A binder for this site on the bacterial sulfur reduction protein DsrE faces a mixed chemical problem. Aromatic and other nonpolar side chains lie among acidic ones and exposed backbone groups, so the binder has to cover greasy surface while compensating polar atoms for the water they lose. All structures and binding effects described here are computed predictions, not measurements.

Target sequence: MNKFLYVLSKGFEKSGGATRAMQFAALTAEAGHDTEAFLIDDAIHWAQWGMAEGIRASTGEHMKELLDKLVELKAPIHVCKACADKRLVGPDDLVNGTVLSGAPVLVKMMTDPEYKVFTF

Starting minibinder, 69 residues: MTPEQRKDLRIYLRFLRHVLQLARGFAAKGNTEIVQDLKNNVIVYGAKIEAKGIRDPKARRLTEMIFNQ

Co-folded model of the target and the binder:
Amino acid sequence: MNKFLYVLSKGFEKSGGATRAMQFAALTAEAGHDTEAFLIDDAIHWAQWGMAEGIRASTGEHMKELLDKLVELKAPIHVCKACADKRLVGPDDLVNGTVLSGAPVLVKMMTDPEYKVFTF
Amino acid sequence: MTPEQRKDLRIYLRFLRHVLQLARGFAAKGNTEIVQDLKNNVIVYGAKIEAKGIRDPKARRLTEMIFNQ
Repeated sequence: MNKFLYVLSKGFEKSGGATRAMQFAALTAEAGHDTEAFLIDDAIHWAQWGMAEGIRASTGEHMKELLDKLVELKAPIHVCKACADKRLVGPDDLVNGTVLSGAPVLVKMMTDPEYKVFTF
Repeated sequence: MTPEQRKDLRIYLRFLRHVLQLARGFAAKGNTEIVQDLKNNVIVYGAKIEAKGIRDPKARRLTEMIFNQ
């Protein structure tokens, strides 16, 4: 059985693509697959309180609603700890249901043959 | 202000500072759609903060600076 890992690296400069990638993660989880998201670089801001609230794709998708869907489905949302530290985003700044994770967690998933890994 | 309100305000102020930094950068590049998205974030989150009875001069000043971008 395959596990799905979505690695998102884009922030507001590519908000449409980031929203689409999050949508793919949510659809994957909704279909019953083991699904995880890992936010790195500028994408960590999507997990910051307030940052996903005002973003809505032209097709109606809302980044905050997609994040909430993943949390509801118990699909882990990892936030790169080093990326957050560099941007002065602490644990209290992150929405509920997310977790700060180091590079070893990401690499363990990327090297696990049961994972299909997609980067956005 | 209660300890919980003080924590909420700290988190909100950090959000506003990050939004201001981002808005300035994108405004300098002419990315007005992205600047508007950032302003929408402030409108939505600001309403939640206000509903908690939290008002702060620093937050007002940062908000004004963001909306002037």

In the binder's first helix, Lys7 and Arg14 form salt bridges with target Asp92 and Asp93, Ile11 and Phe15 cover the target stretch from Trp49 to Met51, and His18 hydrogen-bonds to target Gln48. In the second helix, Asn41 hydrogen-bonds to the target backbone, Tyr45 rests against target Trp49 and Gly50, and Lys48 pairs with target Glu53. Binder Leu22, Phe26, Ile34 and Leu38 gather around target Phe12. Each candidate alters the binder, starting from the best design so far, and is compared with that design.

What happens when L22A and K58E are made together?

Result: Predicted binding is improved, and both changes are carried forward. Shortening binder Leu22 removes its contact with target Phe12, while position 58, in the third helix, has no lasting target contact before or after. Binder Arg14 gains a hydrogen bond to the backbone of target Leu88 and loses its packing against target Asp93. Neither change can be credited alone.

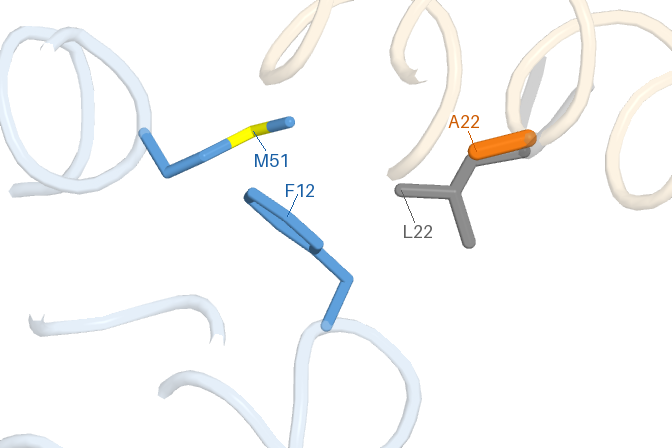
L22A near target Phe12 and Met51, with the old side chain gray, the new one orange and target residues blue. The close-ups each come from a single predicted structure, whose polar contacts are dashed; a bond that most other predictions lack is treated as absent in the text.

How does N40D affect the design?

Result: Predicted affinity is much lower. Binder Asn40 lies against target Gly54, which aspartate only grazes. Hydrogen bonds from binder Arg14 and Asn41 to the backbones of target Leu88 and Glu53 also disappear. A new negative charge may be unwelcome near the acidic Glu53.

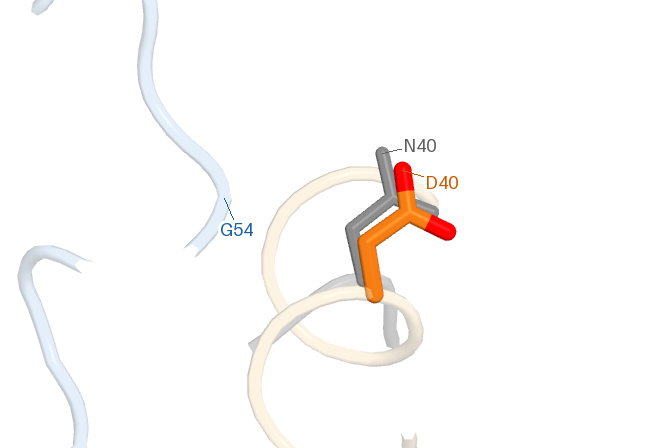
N40D beside target Gly54.

What does H18M do in the first helix?

Result: This candidate is predicted to bind far more weakly. Methionine touches target His45 and Gln48 but gives up the histidine's hydrogen bond to Gln48. Binder Arg14 also trades its bond to target Leu88 for packing against target Asp93. Nonpolar contact seems a poor substitute for the polar pairing.

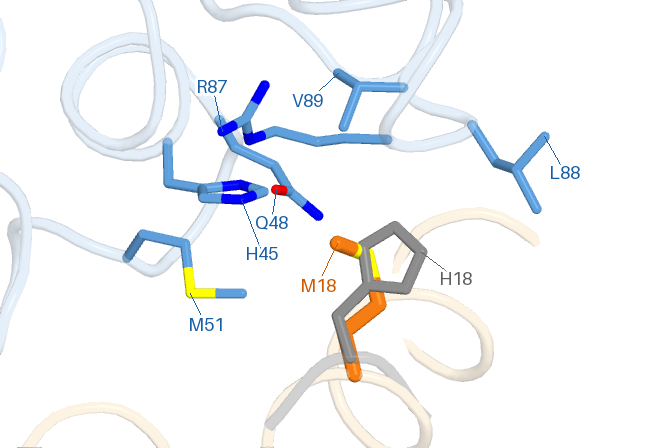
H18M with target His45, Gln48 and Leu88.

How does N41L fare in the second helix?

Result: The change is predicted to weaken binding greatly. Binder Asn41 hydrogen-bonds to the backbone of target Met51, Glu53 and Gly54. Leucine instead nestles against target Phe12, Met51 and Ile55, and binder Asn40 loses touch with Gly54. The likely cost is covering backbone groups without giving them a partner.

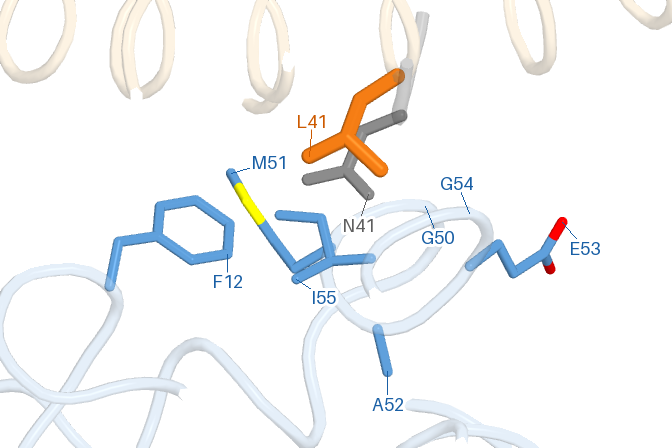
N41L among target Phe12 and the stretch from Gly50 to Ile55.

What follows from I11L?

Result: Predicted binding is sharply reduced. Binder Ile11 sits against target Trp49 and Asp92, whereas the leucine candidate cannot be placed reliably on the target. The two side chains differ in branching rather than size, so shape may matter, but there are no dependable new contacts to confirm this.

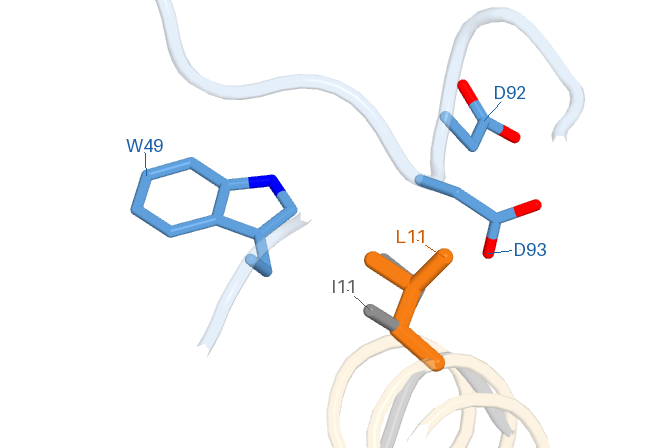
I11L laid onto the earlier design's pose, near target Trp49, Asp92 and Asp93.

What is the effect of Y45W?

Result: It is predicted to be very harmful. Binder Tyr45 lies over target Trp49 and Gly50, and with tryptophan the arrangement of the complex becomes uncertain. The larger double ring may not fit a surface formed partly by glycine backbone.

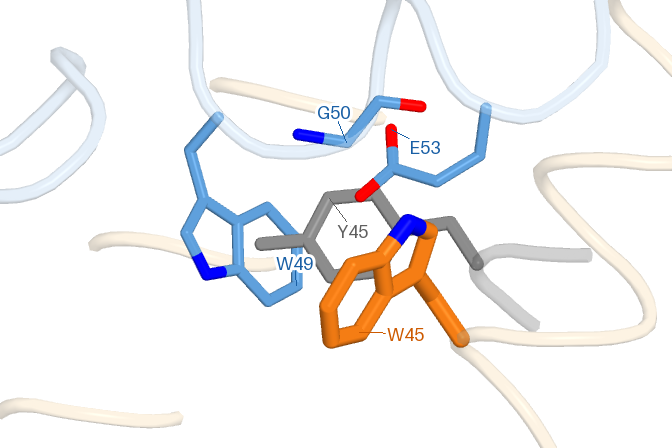
Y45W with target Trp49, Gly50 and Glu53.

What if N41F puts a ring at position 41?

Result: Predicted affinity is far lower. Phenylalanine's side chain cannot make the hydrogen bonds that binder Asn41 offers the target backbone, and no trustworthy binding mode emerges. As with leucine, added bulk and lost polarity are plausible causes.

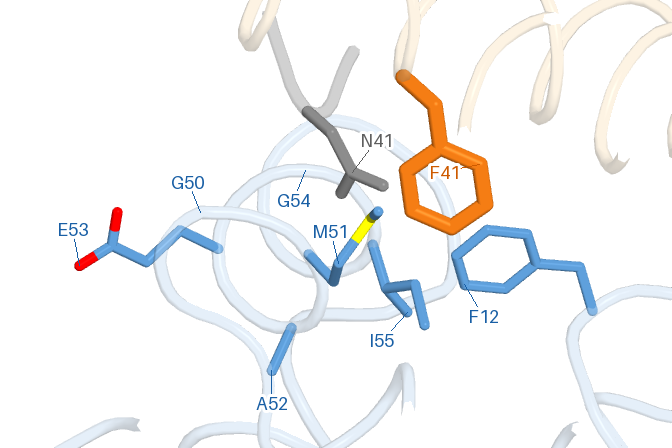
N41F near target Phe12, Met51, Glu53 and Gly54.

How does the design respond to F15Y?

Result: It is predicted to bind much more weakly. Binder Phe15 covers target Gly50 and Met51, but the tyrosine candidate has no well-defined placement. The added hydroxyl may lack room or a hydrogen-bond partner there.

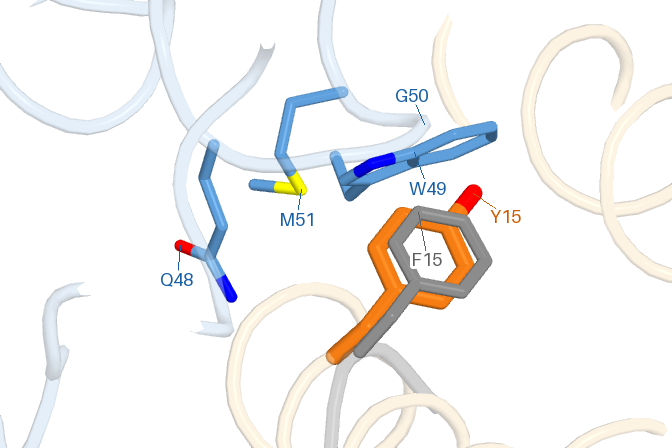
F15Y beside target Gln48, Trp49, Gly50 and Met51.

What comes of removing a side chain with N40G?

Result: Predicted binding is reduced, though less than with aspartate. Binder position 40 no longer keeps contact with target Gly54, and binder Asn41 loses its bond to the backbone of target Glu53. Both replacements cost that bond, which suggests that Asn40 helps position its neighbour.

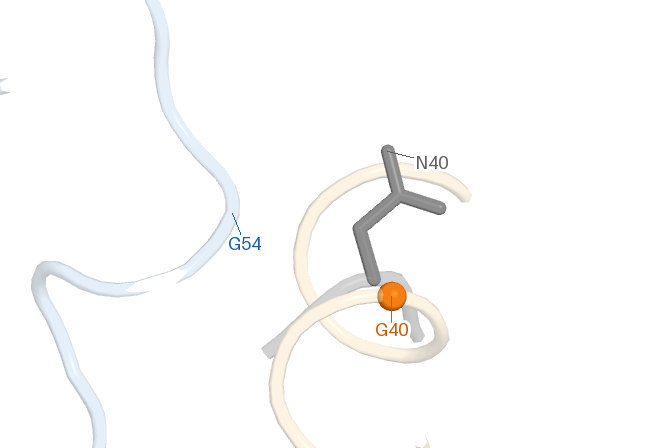
N40G next to target Gly54.

What do K7E and H18Q do as a pair?

Result: Together they are predicted to weaken binding severely, and the binder sits differently on the target. Binder position 7 switches its salt bridge from target Asp92 to target Lys86. Position 18 leaves its hydrogen bond with target Gln48 and lies against target Phe12 and Glu13. Charge reversal could drive the move, but the effects of the two changes cannot be separated.

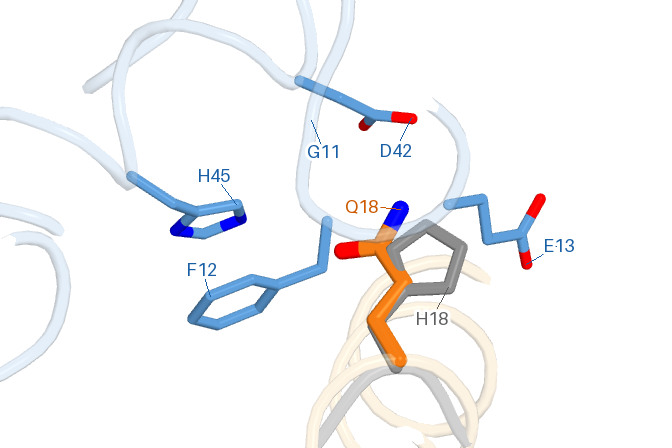
H18Q, with the old binder laid onto the new pose, near target Phe12, Glu13 and His45.

How does a candidate carrying L38K compare?

Result: Its predicted affinity is much lower. Binder Leu38 presses against target Phe12, and with lysine no reliable complex is found. Holding a charge in this nonpolar cluster probably costs too much lost hydration.

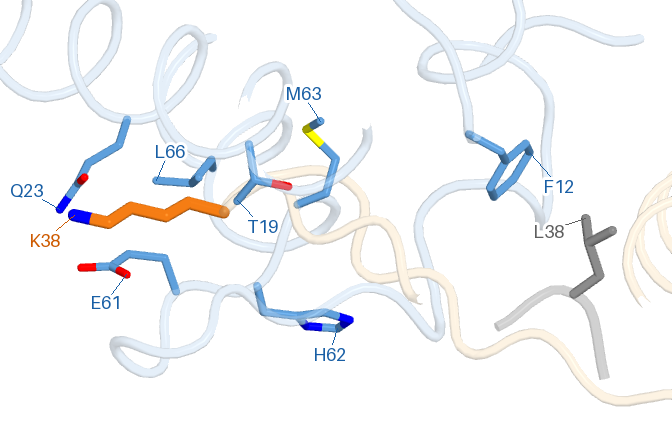
L38K laid onto the earlier design's pose, with target Phe12, Thr19, Glu61 and Met63.

What about I11K?

Result: This change is predicted to be strongly harmful. Lysine keeps the isoleucine's contact with target Asp92, without forming a salt bridge, and loses target Trp49. Binder Arg14 also loses its bond to target Leu88, and binder Asn40 its contact with target Gly54. Taken with I11L, this suggests that the position needs isoleucine's shape as well as its nonpolar character.

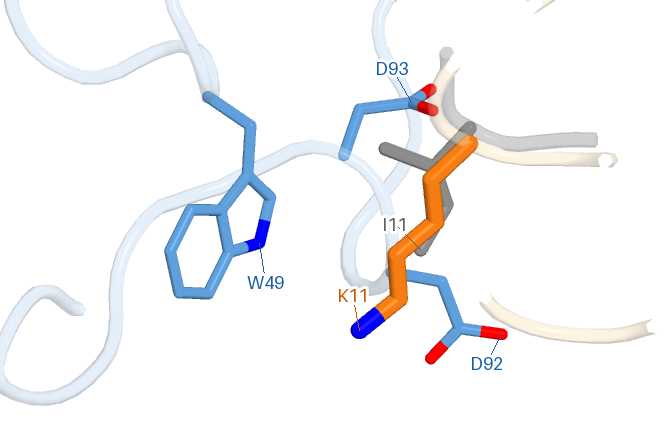
I11K with target Trp49, Asp92 and Asp93.

What happens when K7R is combined with F15T?

Result: Predicted binding is essentially unchanged, and the pair is not kept. Binder Arg7 lets go of target Asp92, while binder Arg10 takes up a salt bridge to it. Binder Thr15 still covers target Gly50 and Met51 and adds a hydrogen bond to the backbone of target Trp49. Elsewhere, binder His18 gains contact with target Leu88 and binder Asn40 loses target Gly54. Gains and losses may cancel, so neither change is shown to be harmless alone.

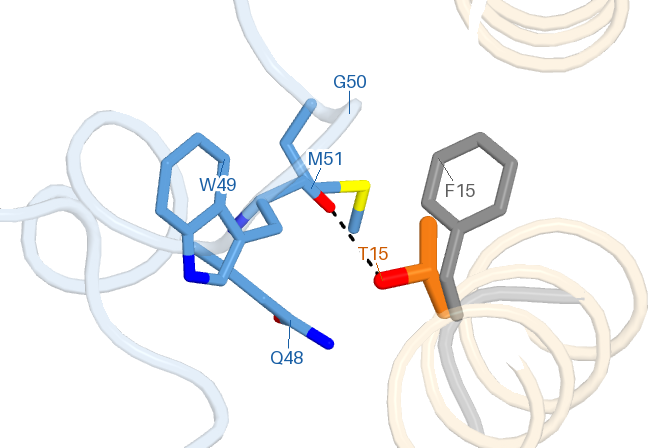
F15T beside target Gln48, Trp49, Gly50 and Met51.

Where does K48H leave the design?

Result: Predicted binding is greatly reduced. Binder Lys48 forms a salt bridge with target Glu53, and the histidine candidate's position on the target is unresolved. Histidine is shorter and mostly uncharged at neutral pH, so it probably cannot sustain that pairing.

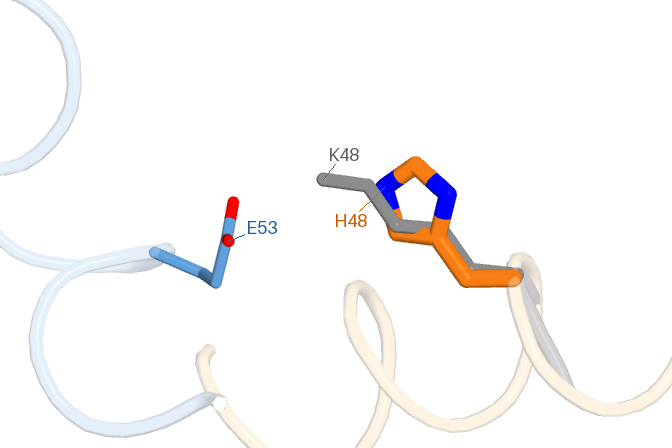
K48H laid onto the earlier design's pose, beside target Glu53.

What does R14F bring?

Result: The candidate is predicted to bind far more weakly. Binder Arg14 pairs with target Asp93 and hydrogen-bonds to the backbone of target Leu88. A phenyl ring can do neither, which may explain the outcome, although the new complex is too uncertain for its contacts to be read.

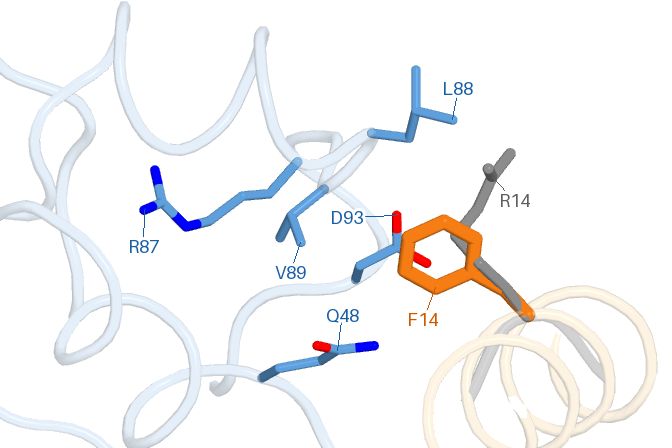
R14F laid onto the earlier design's pose, near target Arg87, Leu88 and Asp93.

How does N41S fare?

Result: The candidate is predicted to bind more tightly and becomes the best design so far. Serine keeps the asparagine's hydrogen bonds to the backbone of target Met51 and Gly54, and bonds to target Gly50 in place of Glu53. Set beside leucine and phenylalanine, this suggests that a small polar side chain best suits the close approach to the target backbone.

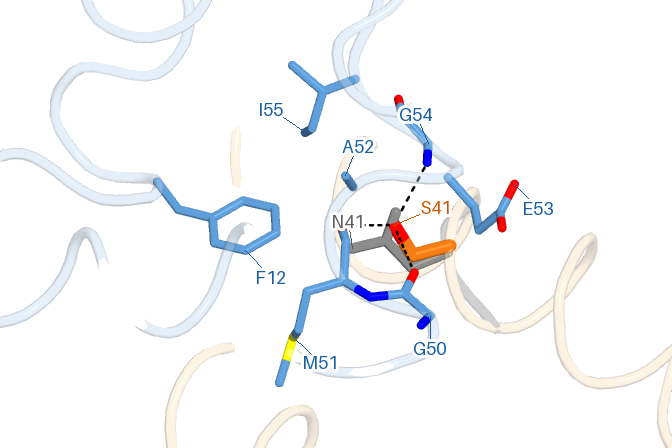
N41S with target Gly50, Met51, Glu53 and Gly54.

What is the effect of I34A?

Result: Predicted affinity is higher, and the change is kept. Alanine touches target Phe12, as isoleucine does. Binder Asp37 gains a hydrogen bond to target Ser15, binder Tyr45 and Lys48 settle against target Glu53, and binder Ser41 loses its bond to target Gly50. The smaller side chain may let the second helix seat more closely.

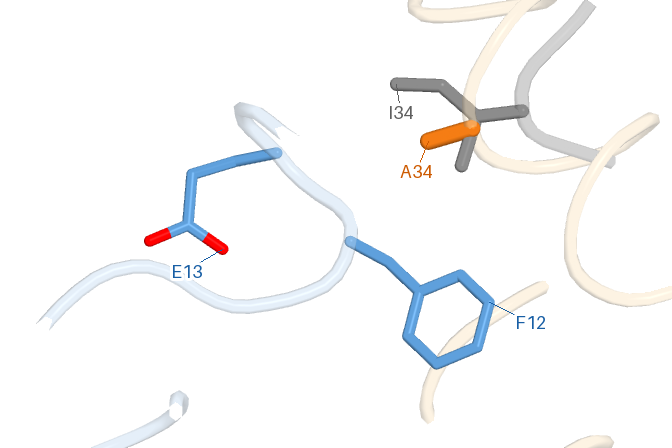
I34A near target Phe12 and Glu13.

The best design overall carries L22A, I34A, N41S and K58E. It is predicted to bind far more tightly than the starting design, and its interface is modelled with confidence.

Final sequence: MTPEQRKDLRIYLRFLRHVLQAARGFAAKGNTEAVQDLKNSVIVYGAKIEAKGIRDPEARRLTEMIFNQ

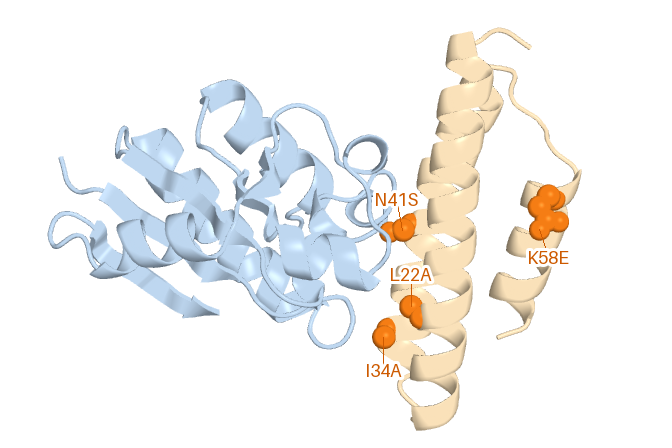
The whole final complex, with the target pale blue, the binder pale orange and the side chains that differ from the start as orange spheres.

What does this target want from a binder?

The predictions favor a small hydrogen-bonding side chain at binder position 41, facing the backbone of target Met51 and Gly54, with serine the best of those tried. Around it they favor closely fitted packing, with binder Ile11 and Tyr45 against target Trp49 and binder Phe15 over target Gly50 and Met51. Threonine is tolerated at position 15, at least alongside K7R. Near target Phe12, they favor keeping binder Leu38 nonpolar and position 34 small. Alanine at position 22 is also compatible, though it is tested only together with K58E.

The favored polar contacts run from binder Arg14 and Lys48 to target Asp93 and Glu53, from a positive side chain such as binder Lys7 to target Asp92, and from binder His18 to target Gln48. A neutral Asn40 on the binder is preferred beside target Gly54. The predictions argue against replacing hydrogen-bonding side chains with greasy ones, putting charge at binder positions 11, 38 or 40, and enlarging the rings at positions 15 and 45. Even a change of branching at position 11 is predicted to be costly.